Designing a minibinder against a Flavobacterium DUF4468 domain-containing protein

The target is a DUF4468 domain-containing protein from Flavobacterium.

Target sequence: MKKVIFFFLFSISCFAQVHNFYVKNNSLVWENVIITNQDNIPEFIAHHPRLSIASSNHSYKGKGTEIRHTCEGCSSYMDNELSFDFEIKLREGKYSIIVYNLIYTVMSQENHRKIIIADSIMLKKGGIRNDLNKDLTCLDIYFNRIFSMTGIYKNKL

Starting binder sequence: GELELLSRDEIRRALARFLAEQGDRSPRVRRLIRRALEAIDRGRNAVEVAFETPDQLDHPYADIFERVLRAVGNE

Structure prediction before any mutation:
Amino acid sequence: MKKVIFFFLFSISCFAQVHNFYVKNNSLVWENVIITNQDNIPEFIAHHPRLSIASSNHSYKGKGTEIRHTCEGCSSYMDNELSFDFEIKLREGKYSIIVYNLIYTVMSQENHRKIIIADSIMLKKGGIRNDLNKDLTCLDIYFNRIFSMTGIYKNKL
Amino acid sequence: GELELLSRDEIRRALARFLAEQGDRSPRVRRLIRRALEAIDRGRNAVEVAFETPDQLDHPYADIFERVLRAVGNE
């Protein structure tokens, strides 16, 4: 096997994805790993008013609700309220976050609710649609912000 | 060192500073930050407001706001 072919395939993968989304079991997933020496990460994240966390043996599962992250120039479905499930796994010197079950809620007049599963919008034939880079970059920035330490903390004296 | 949340006064100062520095650049940013300050003044939890504010901002403003929060926390 020529090394040139291997390098070309690796380069294509790098350019094709500018965010931490991927497909797992035919569903859209966001995953990231954050390096830290802090050991109270679920407590810091649980201060977010729209996240809820429940602990269970070596994992922390939770939900995000009533999220409205609007980036200018994104697709109109992004203006709707987002909810999702997440899991945090702690490891020495780092933690990983996986976000899944992304759901948009569209409200009509007189409180009629329609849910739209993000997979139905963002996936095409088992892969992520190529025309959603701005939308997924916006969500990637948002998820990185809420699952890492934010600027609302200071060093304890 | 261990981290702790900013106080109500620190958060309010950060919002006021960000408004002063960025409010003329975007009417949407100006409106959002004025509403946030009003909510804190009416008794809403300032930490909750601080978490929500960058969620509502577009990405260059959200980054700038978090830098202002850090700057106030280091004073």

Every structure and every effect on binding described here comes from computation, not experiment.

Mutant 1. E48A/D58S is expected to hurt binding badly, so the starting design remains the baseline. Binder E48, in helix 3, rests against target P49, while loop residue D58 lies beside the like-charged target E72. Removing that repulsion looks reasonable, yet the mutant has no reliable docked position, and the contacts do not explain why.

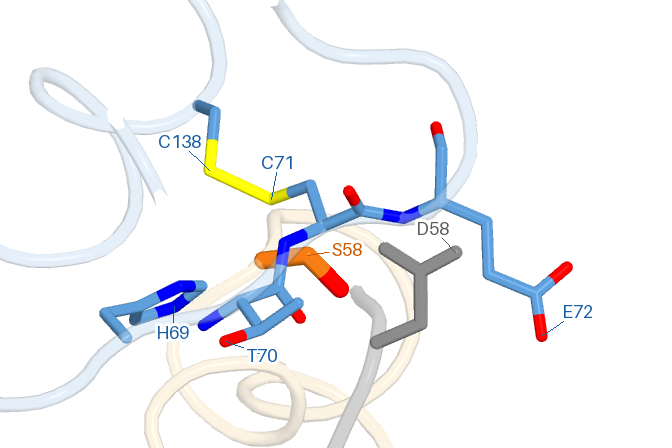
D58S overlaid on the baseline pose near target H69, T70 and E72, with the old side chain gray, the new one orange and target residues blue. In every panel, a dashed line is a polar contact in that particular model; a bond that most other predictions lack is treated as absent in the text.

Mutant 2. L3Q/L5V/R28H/L69M is also expected to hurt greatly. In the binder's strand, L3 lies against target F44, M149 and Y153, and L5 against H47, I152 and Y153. A polar glutamine and a shorter valine may cover this largely hydrophobic surface poorly, but without a dependable model no single edit can be blamed.

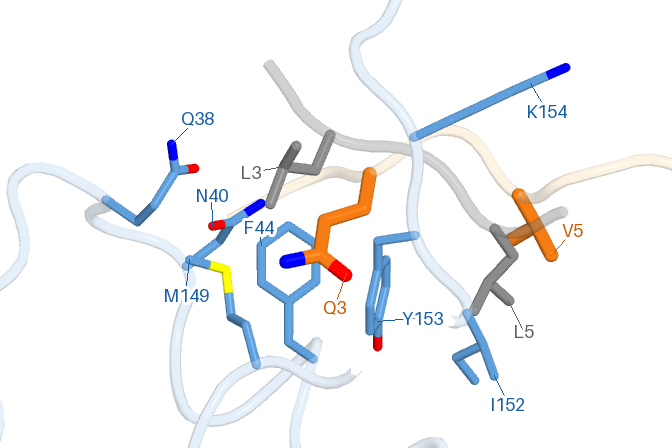
L3Q/L5V overlaid on the baseline pose near target F44, M149, I152 and Y153.

Mutant 3. E4V/R35E/D58S is expected to help and becomes the baseline. Binder V4 gives up a salt bridge to target K154 but keeps its backbone hydrogen bond and its packing against K154 and K156. Valine suits a strand, and binder S58 touches target E72 without repulsion, so either could contribute. Binder position 35 has no lasting target contact.

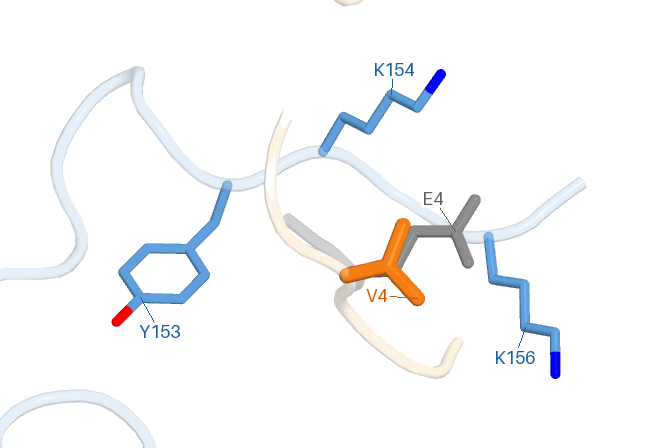
E4V beside target Y153, K154 and K156.

Mutant 4. For V4I/E10D/E48K/Q56G, the expectation is severe harm, and no convincing complex forms. Shortening binder E10 may break its salt bridge to target K154, while glycine at 56, where the binder's backbone bonds to target T70, may loosen helix 3.

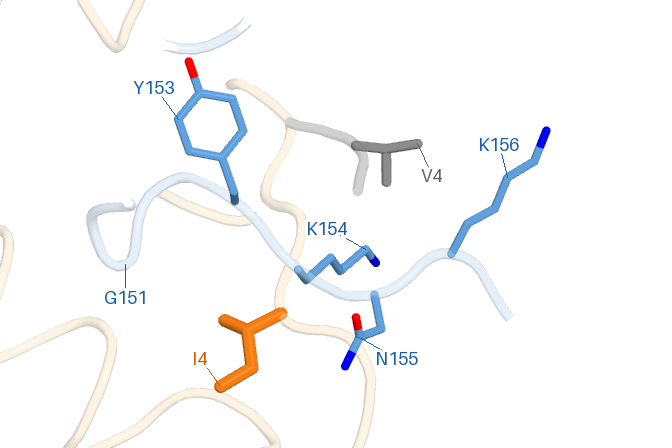
V4I overlaid on the baseline pose near target Y153, K154 and K156.

Mutant 5. R44E/E48A/Q56R is expected to hurt substantially. Reversing the charge of binder R44, which starts out near target R50, looks attractive, but the edits also change binder residues touching target P49 and T70. The docking becomes uncertain, leaving the cause unresolved.

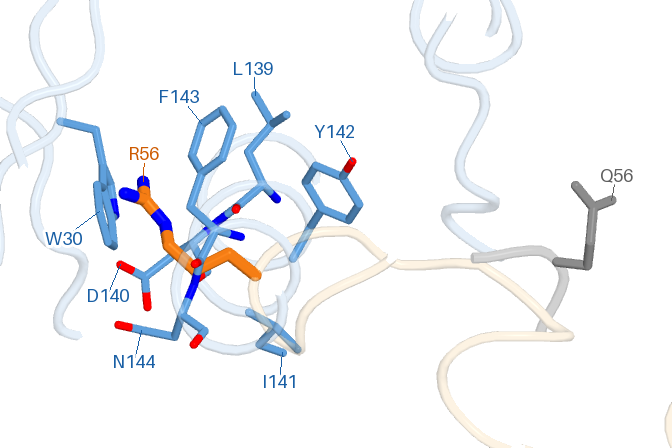
Q56R overlaid on the baseline pose, with target W30, I141 and Y142 among the residues drawn.

Mutant 6. L6Y/Q56N/E66Y/R70T is expected to do considerable harm. Binder L6 pairs its backbone with target I152, and in helix 4, E66 and R70 hydrogen-bond to the backbone of target G151 and M149. Bulky tyrosines and a short threonine may fit this segment poorly, though no trustworthy placement is available to check.

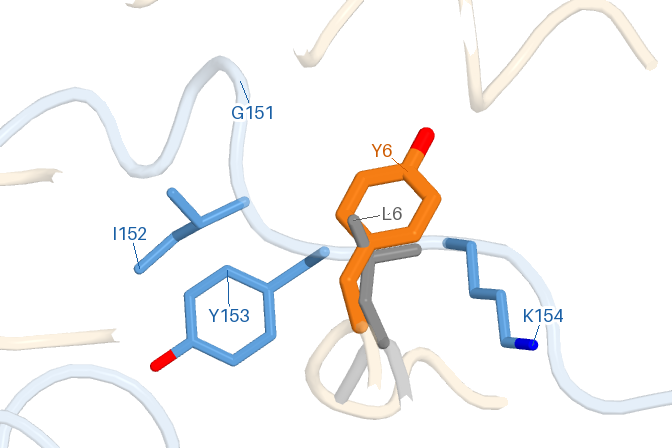
L6Y beside target G151, I152, Y153 and K154.

Mutant 7. R28K/F51S/E52L/R70K is expected to hurt sharply. Binder F51 covers target H47, H48, P49, I152 and Y153, and neighboring E52 forms a salt bridge with target R50. Serine removes the hydrophobic bulk and leucine the charge, which plausibly explains why the binder finds no settled position.

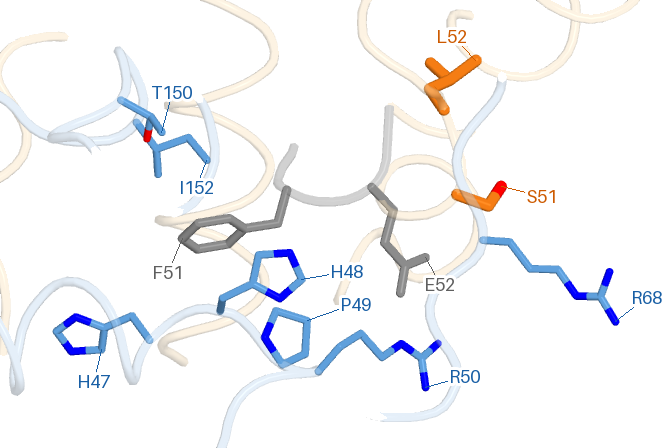
F51S/E52L overlaid on the baseline pose near target H47, H48, P49, R50 and I152.

Mutant 8. With A50V/R70I, binding is expected to suffer greatly. Binder V50 touches target I152, as alanine does. Binder I70 still meets target G151, but its nonpolar side chain cannot reproduce arginine's hydrogen bond to the M149 backbone. That loss may matter, as may crowding by the valine.

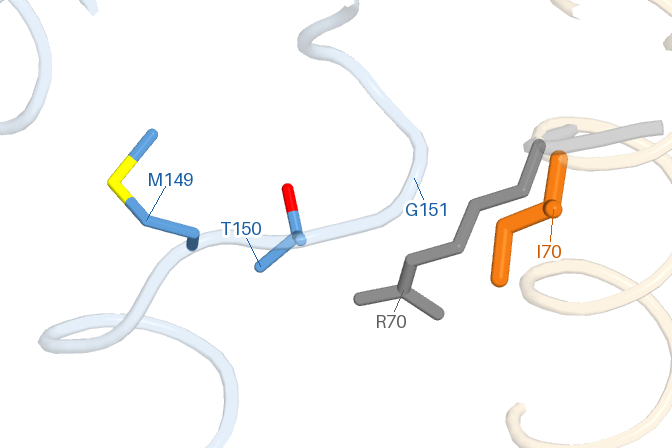
R70I beside target M149, T150 and G151.

Mutant 9. A50V/L69I is likewise expected to hurt a great deal. Binder residue 69 shifts from target G151 to I152, and binder E66 loses its hydrogen bond to G151. A50V is shared with mutant 8 and is therefore suspect, although it is never tested alone.

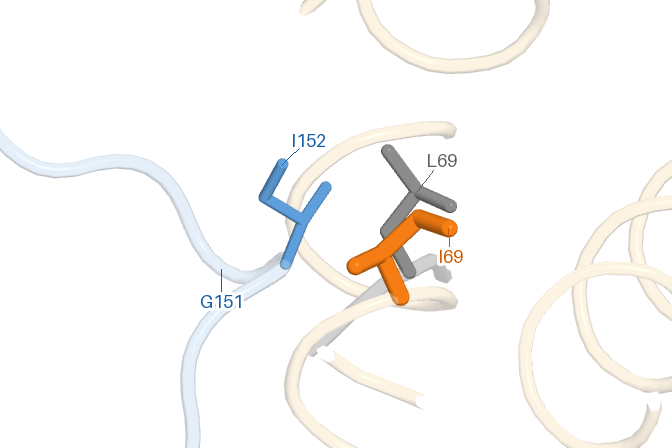
L69I beside target G151 and I152.

Mutant 10. V4T/L5R is expected to hurt markedly. Binder T4 keeps the backbone bond to target K154 but no longer packs against it, and binder R5 retains target Y153 while losing H47. The strand appears to prefer hydrophobic side chains to this polar pair.

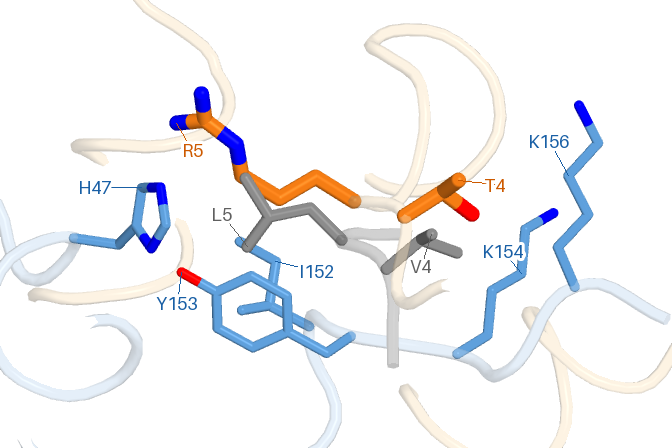
V4T/L5R beside target H47, Y153, K154 and K156.

Mutant 11. L5I/E38A/F51L/P54M is expected to help and is carried forward. Binder I5 keeps target H47 and Y153, the smaller L51 keeps H47, H48 and I152, and M54, like proline, meets R145. Binder D55 loses a salt bridge to target R145 but gains packing on H48 and a hydrogen bond to Y142. Replacing proline may let helix 3 settle better, though no edit is isolated. Binder position 38 stays clear of the target.

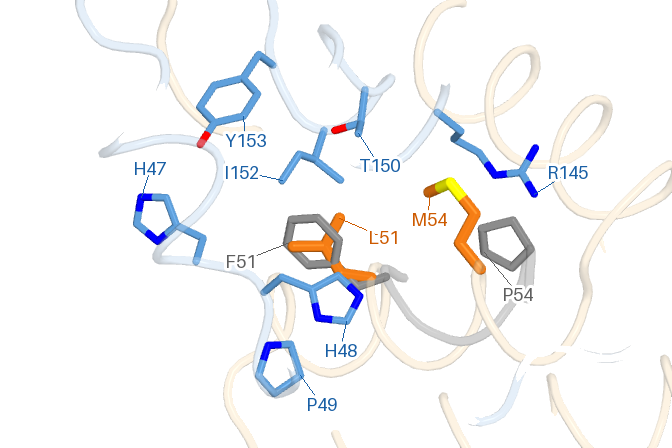
F51L/P54M beside target H47, H48, R145 and I152.

Mutant 12. E48A/R67Q is expected to help, giving a new baseline. Binder A48 still rests on target P49, and Q67 has no persistent target contact. The changes lie elsewhere: binder R28, D55 and Q56 gain hydrogen bonds to target T70, while S58 loses its bonds to H69 and T70. E48A also occurs in mutants 1 and 5, so its value probably depends on the surrounding sequence.

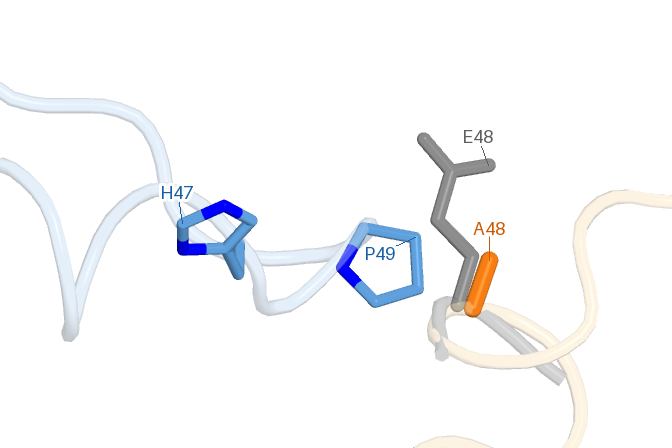
E48A beside target H47 and P49.

Mutant 13. L3E/E10S/A62R is expected to hurt severely and yields no reliable complex. Binder position 3 brings a charge to target F44 and Y153, S10 cannot form the salt bridge to target K154, and R62 puts a positive charge where alanine touches target R145. Any of these could be responsible.

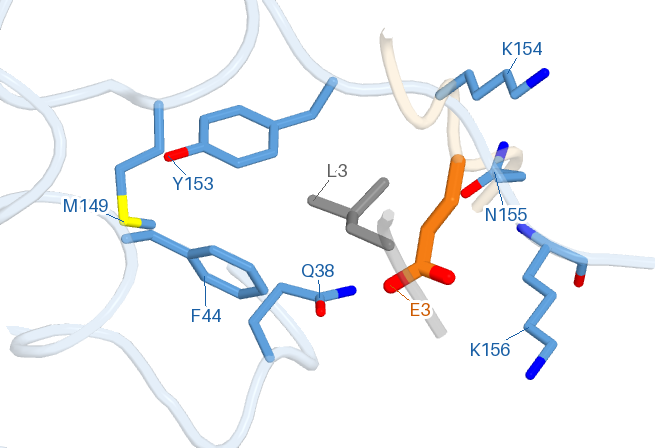
L3E overlaid on the baseline pose near target F44, M149 and Y153.

Mutant 14. V4E/L51F/M54P/S58D is expected to do major harm. These reversions alter contacts with target K154, H47, R145 and E72, restoring the like-charge pairing at E72. The same residues dock in the starting design but not convincingly here, which points to context. As in mutants 1 and 5, binder A48 accompanies F51 and P54, possibly a poor combination.

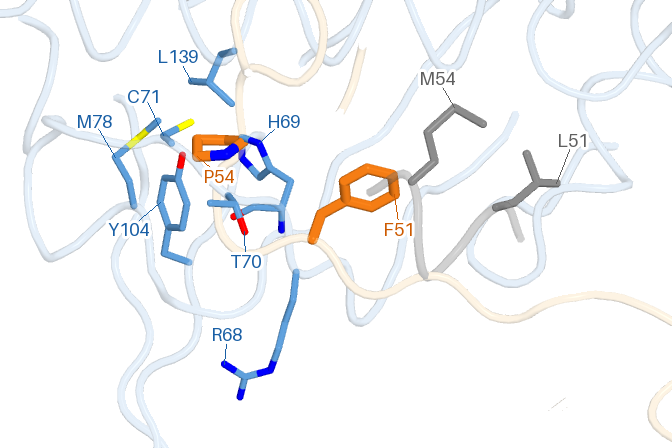
L51F/M54P overlaid on the baseline pose, with target R68, H69 and T70 among the residues drawn.

Mutant 15. R28Y/D55G is expected to hurt heavily. Binder D55 hydrogen-bonds to target H48, Y142 and the T70 backbone, whereas glycine only grazes the area. Binder Y28 also loses arginine's hydrogen bond to target T70. Dismantling this polar network is the likely cause.

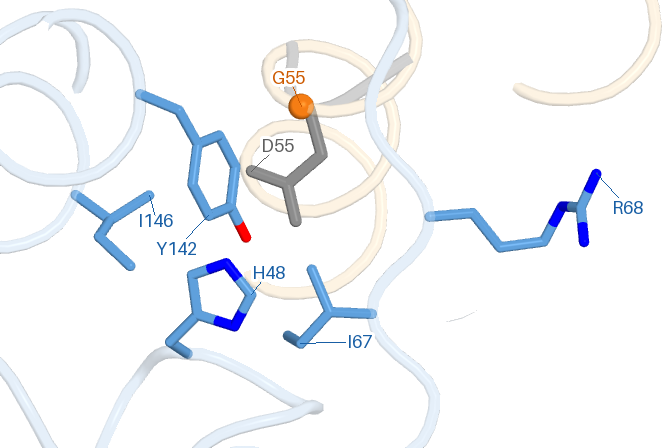
D55G beside target H48, R68 and Y142.

Mutant 16. A48L/A50E/Q56V is expected to hurt greatly, and the docking is again uncertain. Binder L48 adds bulk beside target P49, and E50 brings a charge toward hydrophobic target I152. Valine, a poor helix former, may disturb the backbone bond from binder position 56 to target T70.

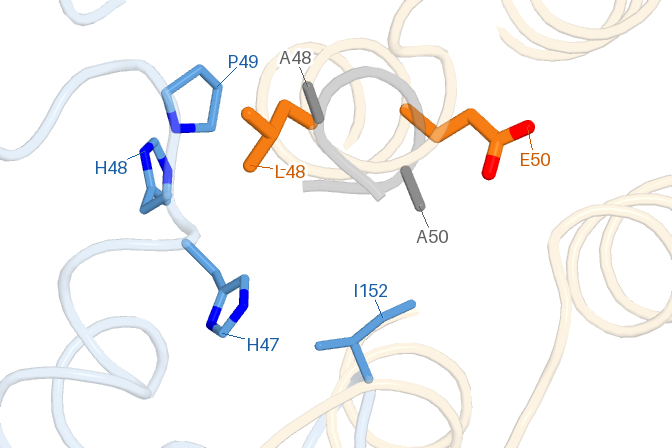
A48L/A50E overlaid on the baseline pose near target H47, P49 and I152.

The best design is mutant 12, which carries E4V/L5I/R35E/E38A/E48A/F51L/P54M/D58S/R67Q. It has a confidently modelled interface and is expected to bind far better than the starting design.

Final binder sequence: GELVILSRDEIRRALARFLAEQGDRSPRVRRLIREALAAIDRGRNAVAVALETMDQLSHPYADIFEQVLRAVGNE

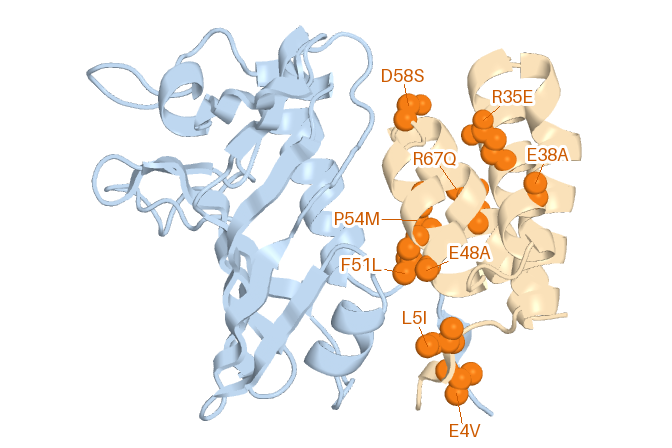
The final complex, with the target pale blue, the binder pale orange and side chains that differ from the start as orange spheres.

The predictions favor a binder whose residues 2, 4 and 6 pair by backbone hydrogen bonds with target K156, K154 and I152. Hydrophobic side chains suit this strand: L3 against target F44 and Y153, V4 along K154, and I5 against H47 and Y153. Binder L51 and L69 cover target I152, with small alanines at 48 and 50.

Polar contacts complete the modelled interface. Binder E10 pairs with target K154, E52 with R50, and D63 and E66 with R145. Binder D55 bonds to target H48 and Y142, while R28, D55 and Q56 hold T70, and neutral S58 sits beside E72.

The predictions disfavor mutants with polar residues at binder positions 3, 5 or 51, larger residues at 50, glycine at 55, or replacements for Q56 or R70. Because every mutant combines edits, these preferences are inferences, and an edit that hurts in one combination may be acceptable in another.